# An Antibody Fv Against a VapC-Family Toxin, Mutation by Mutation

The target was a type II toxin-antitoxin system VapC family toxin from Nevskia.

Target sequence: MLYFDTSFLLPYFTTEASSTAVETFFSRHDFESFTISQWTATEFHSAISFKIRSGQLAAAMHDAILERFATARAETFLVVLPTAADFELAGGLLRDWKSGLRSGDALHLAIARNREATLVTLDKTLLKVARSLKIAHKTLPGS

Starting antibody, heavy and light variable domains, each numbered sequentially: VH: QVQLQQPGTDLVKPGASVKLSCKASGYNLRFEYIHWVKQRPGQGLEWIGNIYIPTGKINQNEKFKNKATLTVDKSSSTAYMHLSSLTSEDSAVYYCAIMRPVLYYWGQGTTLTVSS VL: DIVMTQSQKFMSTSVGDRVSVTCKASQNINKHVAWYQQKPGQSPKALIYSASTRLSGVPDRFTGSGSGTDFTLTISDVQSEDLTEYFCEQEDSLPLTFGGGTKLEIK

Computed backbone of the complex, before any changes:
């Protein structure tokens, strides 16, 4: 089971430097193992809204991006619901104030760990914390 | 890799209709818009519109609303463009393309000739 | 519709020169401009997106600049294969619109 955070999904649906590499990653893995959460979906919408407000993404592209993401949610990804245990574990991880971990990222770690999934992310802080906690993780080659 | 296959040529008479095809292949085509672009010599490139393969949703340039009708067969990932009431002004190369992040994957184009 | 204007249809240059192709938008389009190269008998090839970001595999001699309404594609150290046609395109709003093209010719 591969659990994707929002940082890994954005380049697949938007124009970013890592878009080609993320496409290649998805092509080389069994998509029946692809998992996100409803927290991932919330963050995706927030990130798209921010990209439009900041001018990184043209407003005219908004509907097409959301439509592609909705199709992926319905037909490709397993979408899990965060549980009380996920929130409790995330809160526990945040007690280590030196890690630099943010609440949304802690929830991704907790979701992945509680389901014995491999966390797939481009976020360097999240990768660092996953490594120190021995949580299974993946990213792009050579990144 | 994404590939777009188009017939190379089509010859039609004025007043007729034609249906141009664009077959998409590749692992990630489920989430794609197929764009159509017209090129006449001396007229440059004109965006006709696009169609979303999964649903058949269309965004179309108003300039072409009475000329071009876009459809898609989701099961074969084949997009179609129906051009009606053909005149010599419809003689052009018609491309299909996929945006990644710009119009990046292009078909080879279909050269449409409308002649009496 | 946003009008994209390439005021020069033809430009004369020589191999090794530096040449700049200009494009003007009829309104502010931020950085939402792409540049395409098209060789005779071929499909357009994307070079630049977001005004200045090169696509993978595009040589470093192609650089894009500009924001707002005025955009430039610069080719440094022009090669013989660069003597072809270039189009700008805006992706700020639908319908997508293209410049009329600029053909680079040998001097």
């Amino acid at each position: 089971m591969l659990y994707f955070d929002t940082s890994f999904l954005l380049p697949y649906f938007t124009t970013e430097a890592s878009s080609t590499a993320v496409e290649t990653f998805f092509s080389r893995h069994d998509f029946e193992s692809f998992t996100i959460s409803q927290w991932t979906a919330t963050e995706f919408h927030s990130a798209i809204s921010f990209k439009i407000r900041s001018g990184q993404l043209a407003a005219a592209m908004h509907d097409a991006i959301l439509e592609r993401f909705a199709t992926a949610r319905a037909e490709t990804f397993l979408v899990v619901l965060p549980t009380a245990a996920d929130f409790e574990l995330a809160g526990g991880l945040l007690r280590d104030w030196k890690s630099g971990l943010r609440s949304g990222d802690a929830l991704h770690l907790a979701i992945a760990r509680n389901r014995e999934a491999t966390l797939v992310t481009l976020d360097k802080t999240l990768l660092k914390v996953a490594r120190s906690l021995k949580i299974a993780h993946k990213t792009l080659p050579g990144s | 890799q994404v590939q777009l296959q188009q017939p190379g040529t089509d010859l039609v008479k004025p007043g007729a209709s034609v249906k141009l095809s664009c077959k998409a292949s590749g692992y990630n085509l489920r989430f794609e818009y197929i764009h159509w672009v017209k090129q006449r010599p001396g007229q440059g490139l004109e965006w006709i519109g696009n169609i979303y393969i999964p649903t058949g949703k269309i965004n179309q340039n108003e300039k072409f609303k009475n000329k071009a009708t876009l459809t898609v067969d989701k099961s074969s990932s084949t997009a179609y463009m129906h051009l009606s009431s053909l005149t010599s002004e419809d003689s052009a190369v018609y491309y299909c393309a996929i945006m990644r992040p710009v119009l990046y994957y292009w078909g080879q184009g279909t050269t449409l000739t409308v002649s009496s | 519709d946003i009008v994209m204007t390439q005021s020069q249809k033809f430009m004369s240059t020589s191999v090794g020169d530096r040449v700049s192709v200009t494009c003007k938008a009829s309104q502010n389009i931020n950085k939402h401009v792409a540049w395409y190269q098209q060789k005779p008998g071929q499909s357009p090839k994307a070079l630049i997106y977001s005004a200045s970001t090169r696509l993978s595999g595009v040589p470093d001699r192609f650089t894009g600049s500009g924001s707002g309404t005025d955009f430039t594609l610069t080719i440094s150290d022009v090669q013989s294969e660069d003597l072809t046609e270039y189009f700008c395109e805006q992706e700020d709003s639908l319908p997508l619109t293209f410049g009329g093209g600029t053909k680079l010719e040998i001097k």

The structures and every verdict on binding below were computed, and none was measured in an experiment.

## Round 1: heavy Y33H + light E91Y

Heavy Y33, in CDR-H1, lay against the toxin's A64 and hydrogen-bonded to its E67. Light E91, in CDR-L3, only brushed the toxin's A58 and M61. The first mutation put histidine at heavy 33, and the second put tyrosine at light 91.

Predicted binding improved, and both mutations were carried into the working design. H33 kept both of the old tyrosine's contacts, while Y91 now rested on A58. A plausible reason is that an aromatic ring suited this uncharged patch better than a carboxylate, though the pair was never separated.

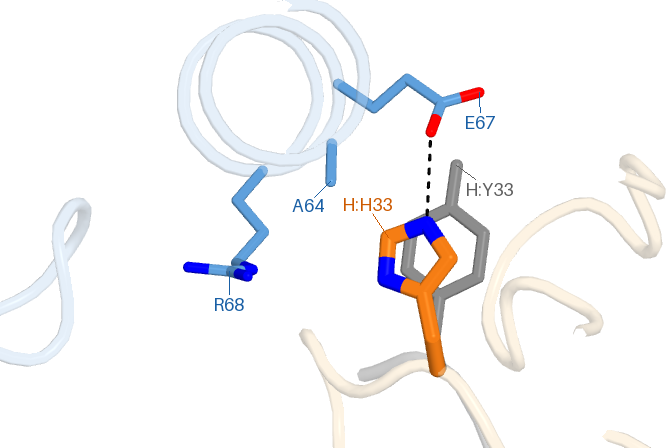
Heavy Y33H beside the toxin's A64, E67 and R68, with the old side chain in gray, the new one in orange and the toxin's residues in blue. Throughout, dashed lines are the polar contacts of just the one model drawn; the text goes by what most predictions agree on, which may be fewer bonds.

## Round 2: heavy Y27D + light L94F

Heavy Y27, early in CDR-H1, sat against the toxin's E23, and light L94, in CDR-L3, sat against its A60. Aspartate replaced the tyrosine and phenylalanine replaced the leucine.

Predicted affinity was unchanged, so the working design stayed as it was. D27 had no lasting contact with the toxin, while F94 still covered A60. Aspartate and E23 are both negative, so no attraction was expected there. Losing the tyrosine's contact seemed to cost little in this background, unless F94 made up for it.

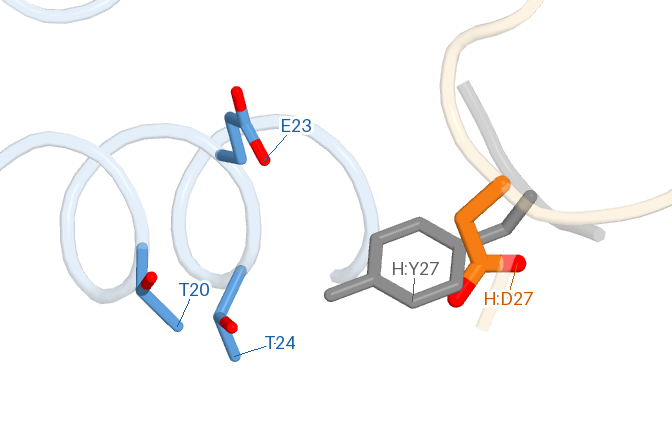
Heavy Y27D near the toxin's E23.

## Round 3: heavy H33I + heavy Y52N

H33 touched A64 and hydrogen-bonded to E67. Heavy Y52, in CDR-H2, did more: its side chain hydrogen-bonded to T71 and to the backbone of E67, and it also lay against E67 and R68. These became isoleucine and asparagine.

The pair was predicted to weaken binding by a wide margin and was dropped. I33 leaned on A64 and R68 but lost the hydrogen bond to E67, and N52 merely grazed E67 and T71. The likely cause is lost polar contact: isoleucine's side chain cannot hydrogen-bond, and asparagine is much smaller than tyrosine.

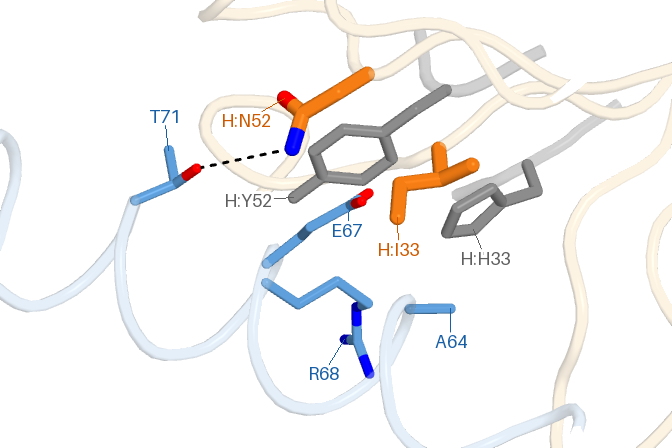
Heavy H33I and Y52N facing the toxin's A64, E67, R68 and T71.

## Round 4: heavy F31L + heavy P54A + heavy P101N

Heavy F31, in CDR-H1, covered the toxin's Y12, R68, T71 and A72, and its backbone hydrogen-bonded to R68. Heavy P54, in CDR-H2, lay on T71, and heavy P101, in CDR-H3, just reached T15. The three became leucine, alanine and asparagine.

Predicted affinity rose, and all three mutations joined the working design. L31 kept every contact of the phenylalanine, and A54 touched T71 only lightly. N101 settled against T15 and formed a backbone hydrogen bond to it. Nearby, heavy R30 took over from framework K74 as the salt-bridge partner of E75. The new contacts at T15 and E75 may have helped, but credit cannot be divided among the three.

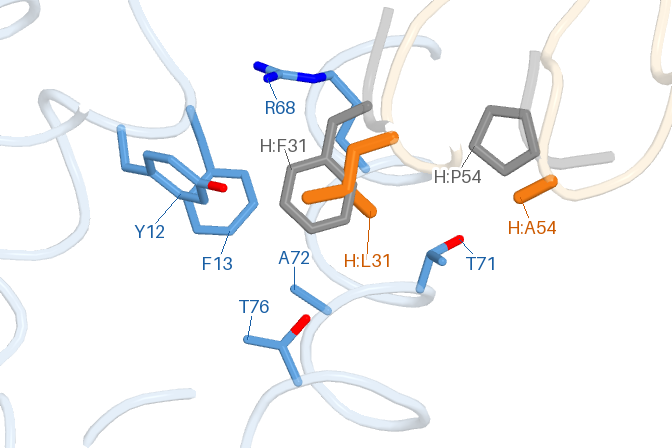
Heavy F31L and P54A over the toxin's Y12, R68, T71 and A72.

## Round 5: heavy K57Y + heavy R100Q + heavy N101Q

Heavy K57, in CDR-H2, formed a salt bridge with E67. Heavy R100, in CDR-H3, formed one with E23, despite having the like-charged R68 close by, and its backbone hydrogen-bonded to T15. N101 held T15 as before. Tyrosine replaced the lysine, and glutamine replaced both of the others.

Predicted binding was greatly reduced, and the working design stood. Y57 and Q100 kept only slight contact with E67 and T15, while Q101 still lay on T15. The likeliest reason is charge: two positive side chains facing acidic residues had been swapped for neutral ones.

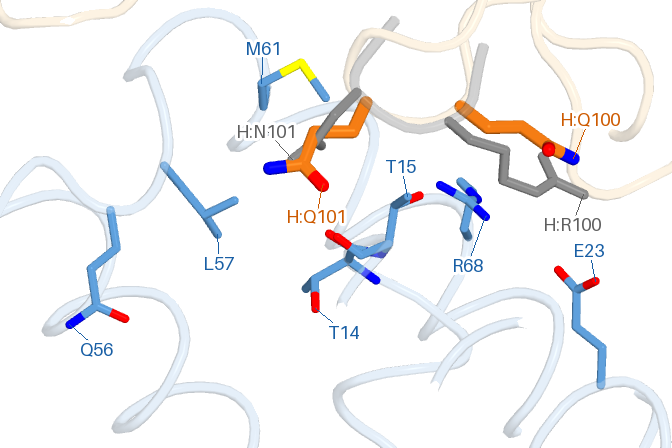
Heavy R100Q and N101Q near the toxin's T15 and E23.

## Round 6: heavy N101A + light S93Q

N101 contacted T15 through its backbone hydrogen bond and by lying against it. Light S93, in CDR-L3, scarcely met A60. Alanine and glutamine took their places.

Predicted binding was unchanged, and neither mutation was kept. A101 preserved both contacts with T15, and Q93 met A60 as lightly as serine had. R100 lost its backbone hydrogen bond to T15, with no visible penalty. Since the bond at 101 came from the backbone, the asparagine side chain was probably not essential.

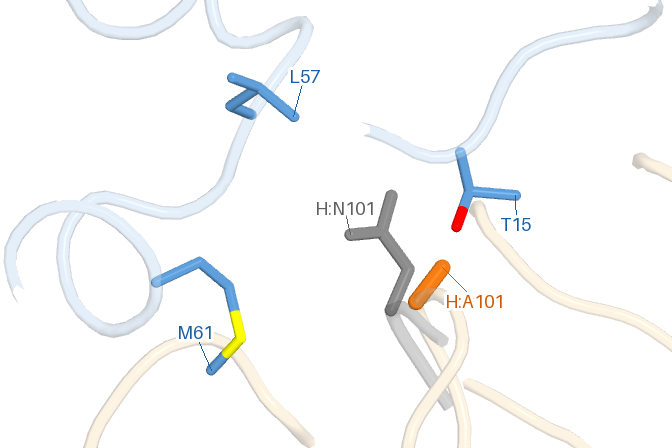
Heavy N101A beside the toxin's T15, L57 and M61.

## Round 7: heavy N101A + light Y49N

The same alanine was paired this time with a change at light Y49, a framework residue that lay against T15. Asparagine replaced that tyrosine.

Again the predicted affinity stayed level, and the working design was retained. A101 held T15 as before, while N49 had no steady contact with the toxin. R100 gained some contact with E23. T15 was still covered from the heavy chain, which may be why losing the light-chain tyrosine mattered so little.

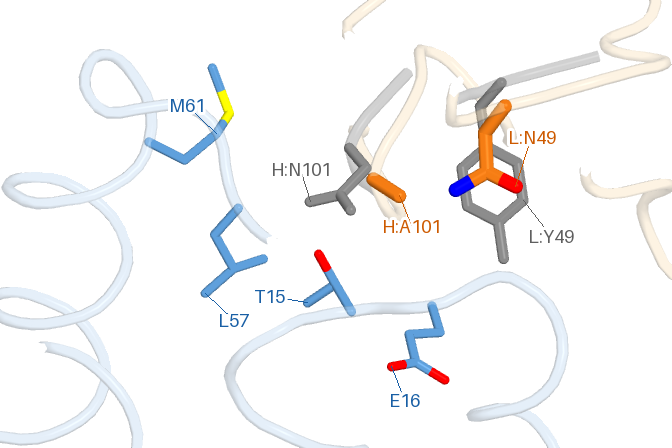
Heavy N101A and light Y49N around the toxin's T15.

## Round 8: heavy Y52I + heavy K57S + light Y49E

Y52 still made its hydrogen bonds to T71 and the backbone of E67, K57 its salt bridge with E67, and light Y49 its contact with T15. They became isoleucine, serine and glutamate.

The trio was predicted to weaken binding severely and went no further. I52 stayed against E67 and R68 without the hydrogen bonds, S57 offered E67 a hydrogen bond in place of the salt bridge, and E49 made no steady contact. Lost charge and polarity around E67 is the probable explanation, though E49 may have contributed.

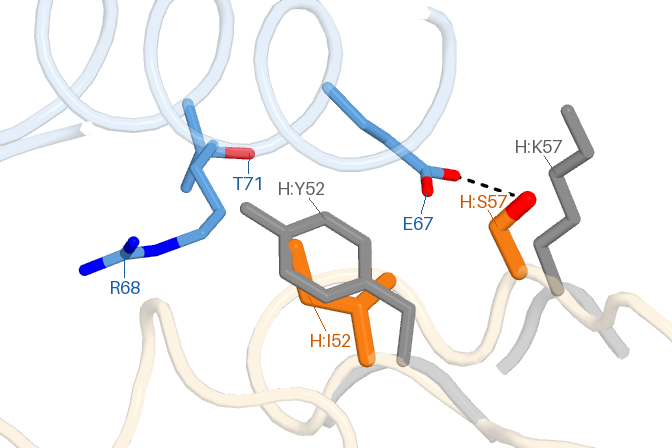
Heavy Y52I and K57S near the toxin's E67, R68 and T71.

## Round 9: heavy H33F + light H32I

H33 lay on A64 and R68 and hydrogen-bonded to E67. Light H32, in CDR-L1, rested on A58 and hydrogen-bonded to the backbone of G55. Phenylalanine and isoleucine replaced the two histidines.

Predicted affinity fell, so both histidines stayed. F33 still covered A64 and R68, and I32 still covered A58, but both hydrogen bonds were gone, as was light Y91's contact with A58. Neither new side chain can hydrogen-bond, which probably accounts for at least part of the drop.

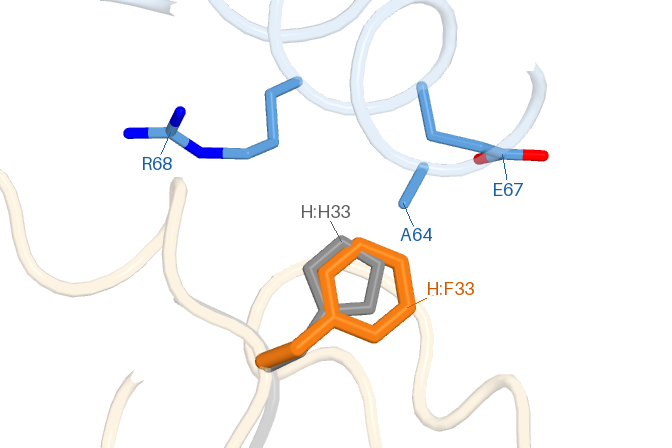
Heavy H33F against the toxin's A64, E67 and R68.

## Round 10: heavy H33Y + light D92N

This round returned tyrosine to heavy 33, where histidine was touching A64, E67 and R68. It also changed light D92, in CDR-L3, which passed close to A58, A59 and A60, to asparagine.

Predicted binding did not change, and the working design kept H33 and D92. Y33 lay on A64 and R68 but was modelled without the hydrogen bond to E67, and N92 still skimmed A58 and A60. That hydrogen bond was therefore perhaps not decisive by itself, unless N92 offset its loss.

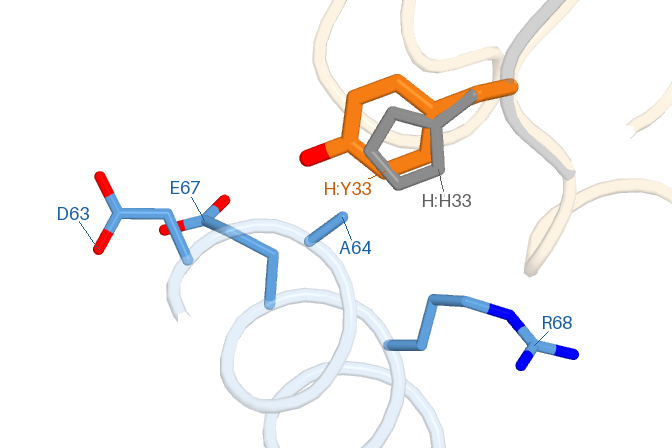
Heavy H33Y beside the toxin's A64, E67 and R68.

## Round 11: heavy Y52H + heavy N101E

Y52 had its hydrogen bonds to T71 and the backbone of E67, plus contact with E67 and R68. N101 had its backbone hydrogen bond to T15. Histidine and glutamate were substituted.

Predicted binding improved, and H52 and E101 entered the working design. Yet the contacts were fewer: H52 lay only on E67, and E101 lightly touched T15, Q56, L57 and M61. L31 also lost its backbone hydrogen bond to R68. The contacts do not explain this gain, and neither mutation was tested alone.

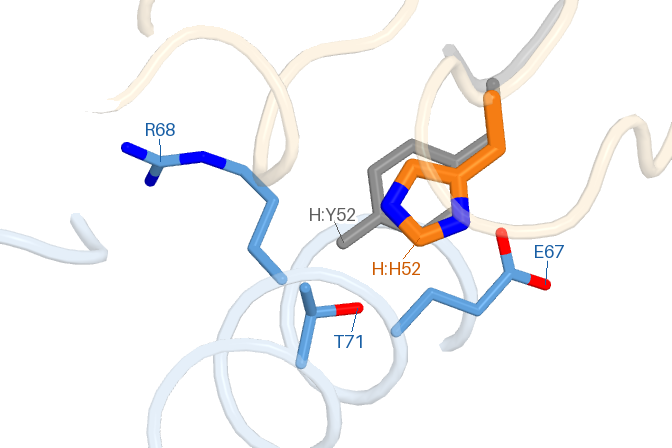
Heavy Y52H near the toxin's E67, R68 and T71.

## Round 12: heavy H52L + heavy K57R

H52 rested on E67, and K57 held the same glutamate by a salt bridge. Leucine replaced the histidine, and arginine replaced the lysine.

The combination was predicted to weaken binding, and it was set aside. Both new residues kept the listed contacts with E67, including the salt bridge. Leucine is the less polar choice beside a charged residue, which may have counted against it, but the contacts alone do not settle the matter.

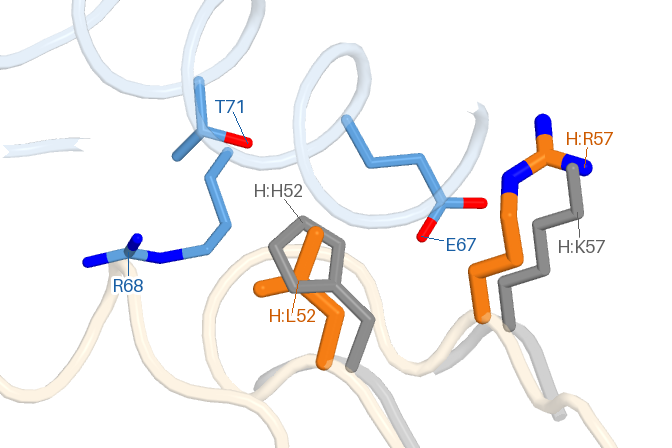
Heavy H52L and K57R around the toxin's E67.

## Round 13: heavy R30N + heavy L31N + light Y91H

Heavy R30, in CDR-H1, formed a salt bridge with E75. L31 covered Y12, R68, T71 and A72, and light Y91 lay on A58 and M61. Asparagine went in at both heavy positions and histidine at the light one.

Predicted affinity dropped sharply, and the working design was unchanged. N30 replaced the salt bridge with a hydrogen bond, N31 lost Y12 and A72, and H91 had only glancing contacts. Asparagine is a poor match for the greasy surface that leucine had covered, and it carries no charge for E75. Either could have contributed.

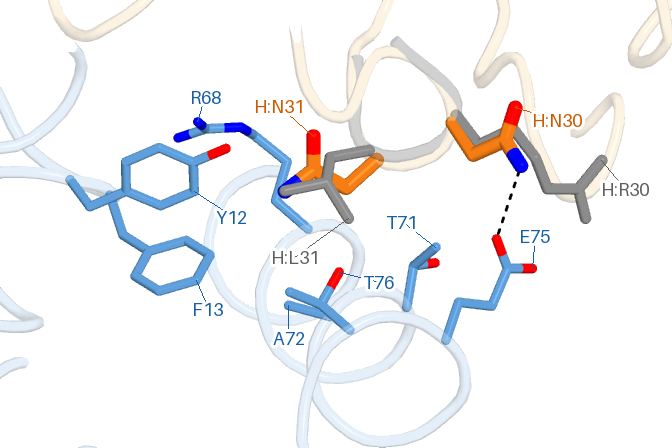
Heavy R30N and L31N facing the toxin's Y12, R68, T71, A72 and E75.

## Round 14: heavy Y27H + light Y91M

By now Y27 lay against the toxin's F26, S27 and D30, while light Y91 covered A58 and M61. The tyrosines became histidine and methionine respectively.

Predicted binding was reduced, and both tyrosines remained. H27 kept only S27, and M91 was left with slight contacts. E101 gained a side-chain hydrogen bond to the backbone of T15, evidently without making up the difference. The smaller histidine ring probably covered less of the toxin than tyrosine had.

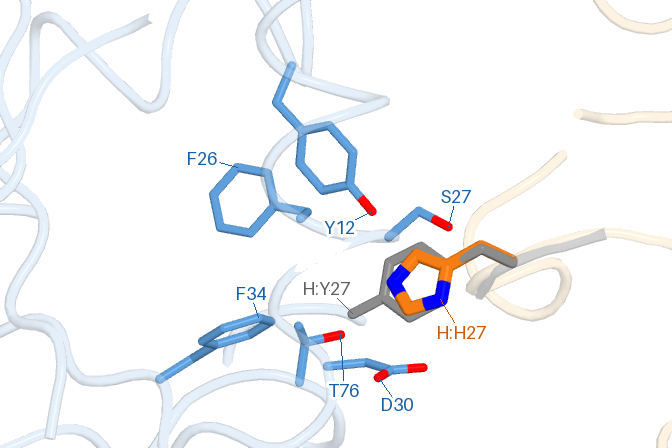
Heavy Y27H near the toxin's F26, S27 and D30.

## Round 15: heavy N28S + light N30K

Heavy N28, in CDR-H1, hydrogen-bonded to Y12 and T76. Light N30, in CDR-L1, came just within reach of G55. They were changed to serine and lysine.

A large fall in predicted affinity followed, and the asparagines stayed. S28 kept its hydrogen bond to Y12 but lost the one to T76, and K30 had no steady contact. Serine's shorter side chain may explain the lost bond, although the drop looked larger than these contacts would suggest.

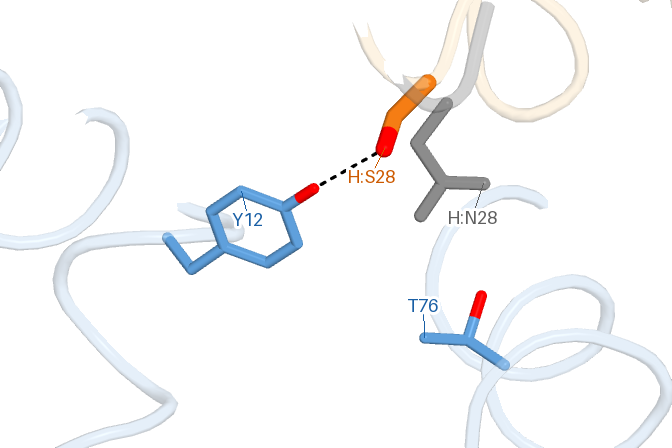
Heavy N28S beside the toxin's Y12 and T76.

## Round 16: heavy R30P + light L94I

R30 was paired with E75 through a salt bridge, and light L94 lightly touched A60. Proline and isoleucine replaced them.

Predicted binding was reduced, so R30 and L94 were kept. P30 only skimmed T71 and E75, while I94 behaved much as leucine had. Framework K74 picked up the salt bridge to E75, and heavy Y27 and N28 moved onto the toxin's F31. Proline's lack of charge was a likely handicap beside E75, only partly relieved by K74.

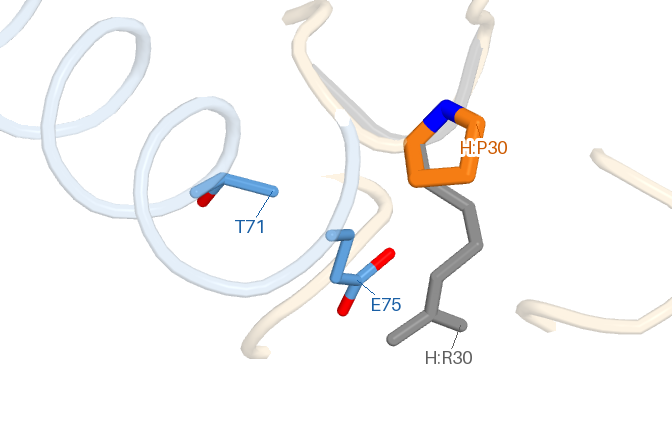
Heavy R30P next to the toxin's T71 and E75.

## Round 17: heavy Y27Q + light Y91T + light D92E

Y27 covered F26, S27 and D30, light Y91 covered A58 and M61, and light D92 passed near A58, A59 and A60. The replacements were glutamine, threonine and glutamate.

Predicted affinity fell steeply, and none of the three was adopted. Q27 kept only S27, and T91 barely reached its neighbors. E92 formed a backbone hydrogen bond with A60, and E101 gained one from its side chain to the backbone of T15. Losing two aromatic side chains at once is the likeliest cause.

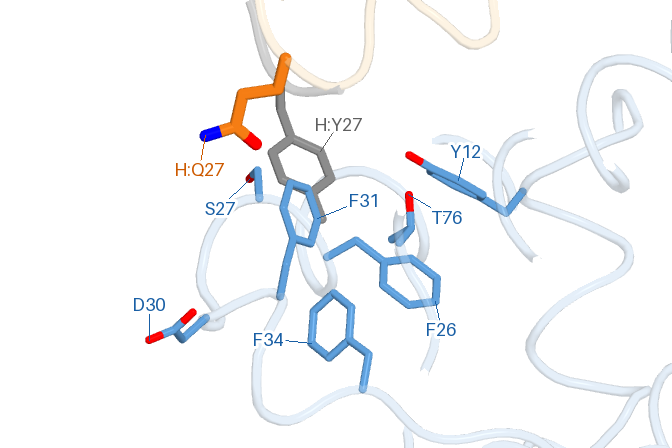
Heavy Y27Q near the toxin's F26, S27 and D30.

## The final design

The best design was the one set in round 11. It differed from the start by heavy F31L, Y33H, Y52H, P54A and P101E and light E91Y, and its predicted binding was far stronger.

Final antibody, heavy and light variable domains: VH: QVQLQQPGTDLVKPGASVKLSCKASGYNLRLEHIHWVKQRPGQGLEWIGNIHIATGKINQNEKFKNKATLTVDKSSSTAYMHLSSLTSEDSAVYYCAIMREVLYYWGQGTTLTVSS VL: DIVMTQSQKFMSTSVGDRVSVTCKASQNINKHVAWYQQKPGQSPKALIYSASTRLSGVPDRFTGSGSGTDFTLTISDVQSEDLTEYFCEQYDSLPLTFGGGTKLEIK

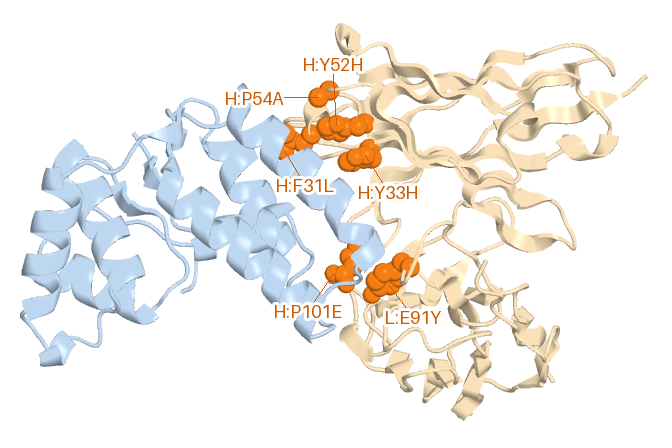
The whole final complex, with the toxin in pale blue, the antibody in pale orange and the side chains that differ from the start as orange spheres.

## What this target wants from a binder

The predictions favored positive charge opposite the toxin's acidic residues: heavy K57 at E67, R100 at E23 and R30 at E75. Every set of mutations that replaced one of them lost ground, even the set with K57R, although other mutations were always present.

Heavy 31 favored a greasy side chain over Y12 and A72. Heavy 33 accepted histidine or tyrosine, while isoleucine and phenylalanine appeared only in weaker designs. Heavy 52 followed a similar pattern: tyrosine and histidine served, but asparagine, isoleucine and leucine did not. Asparagine looked preferable to serine at heavy 28.

Tyrosine was the safest choice at light 91, and probably at heavy 27, though aspartate there was tolerated early on. Light H32 also seemed worth keeping. Heavy 101 was more forgiving, since alanine was neutral twice and both asparagine and glutamate arrived with gains.

The main things to avoid were neutral replacements facing E23, E67 or E75, and small or purely greasy side chains at heavy 33 and 52. Because no mutation was tested alone, each of these lessons remains an inference.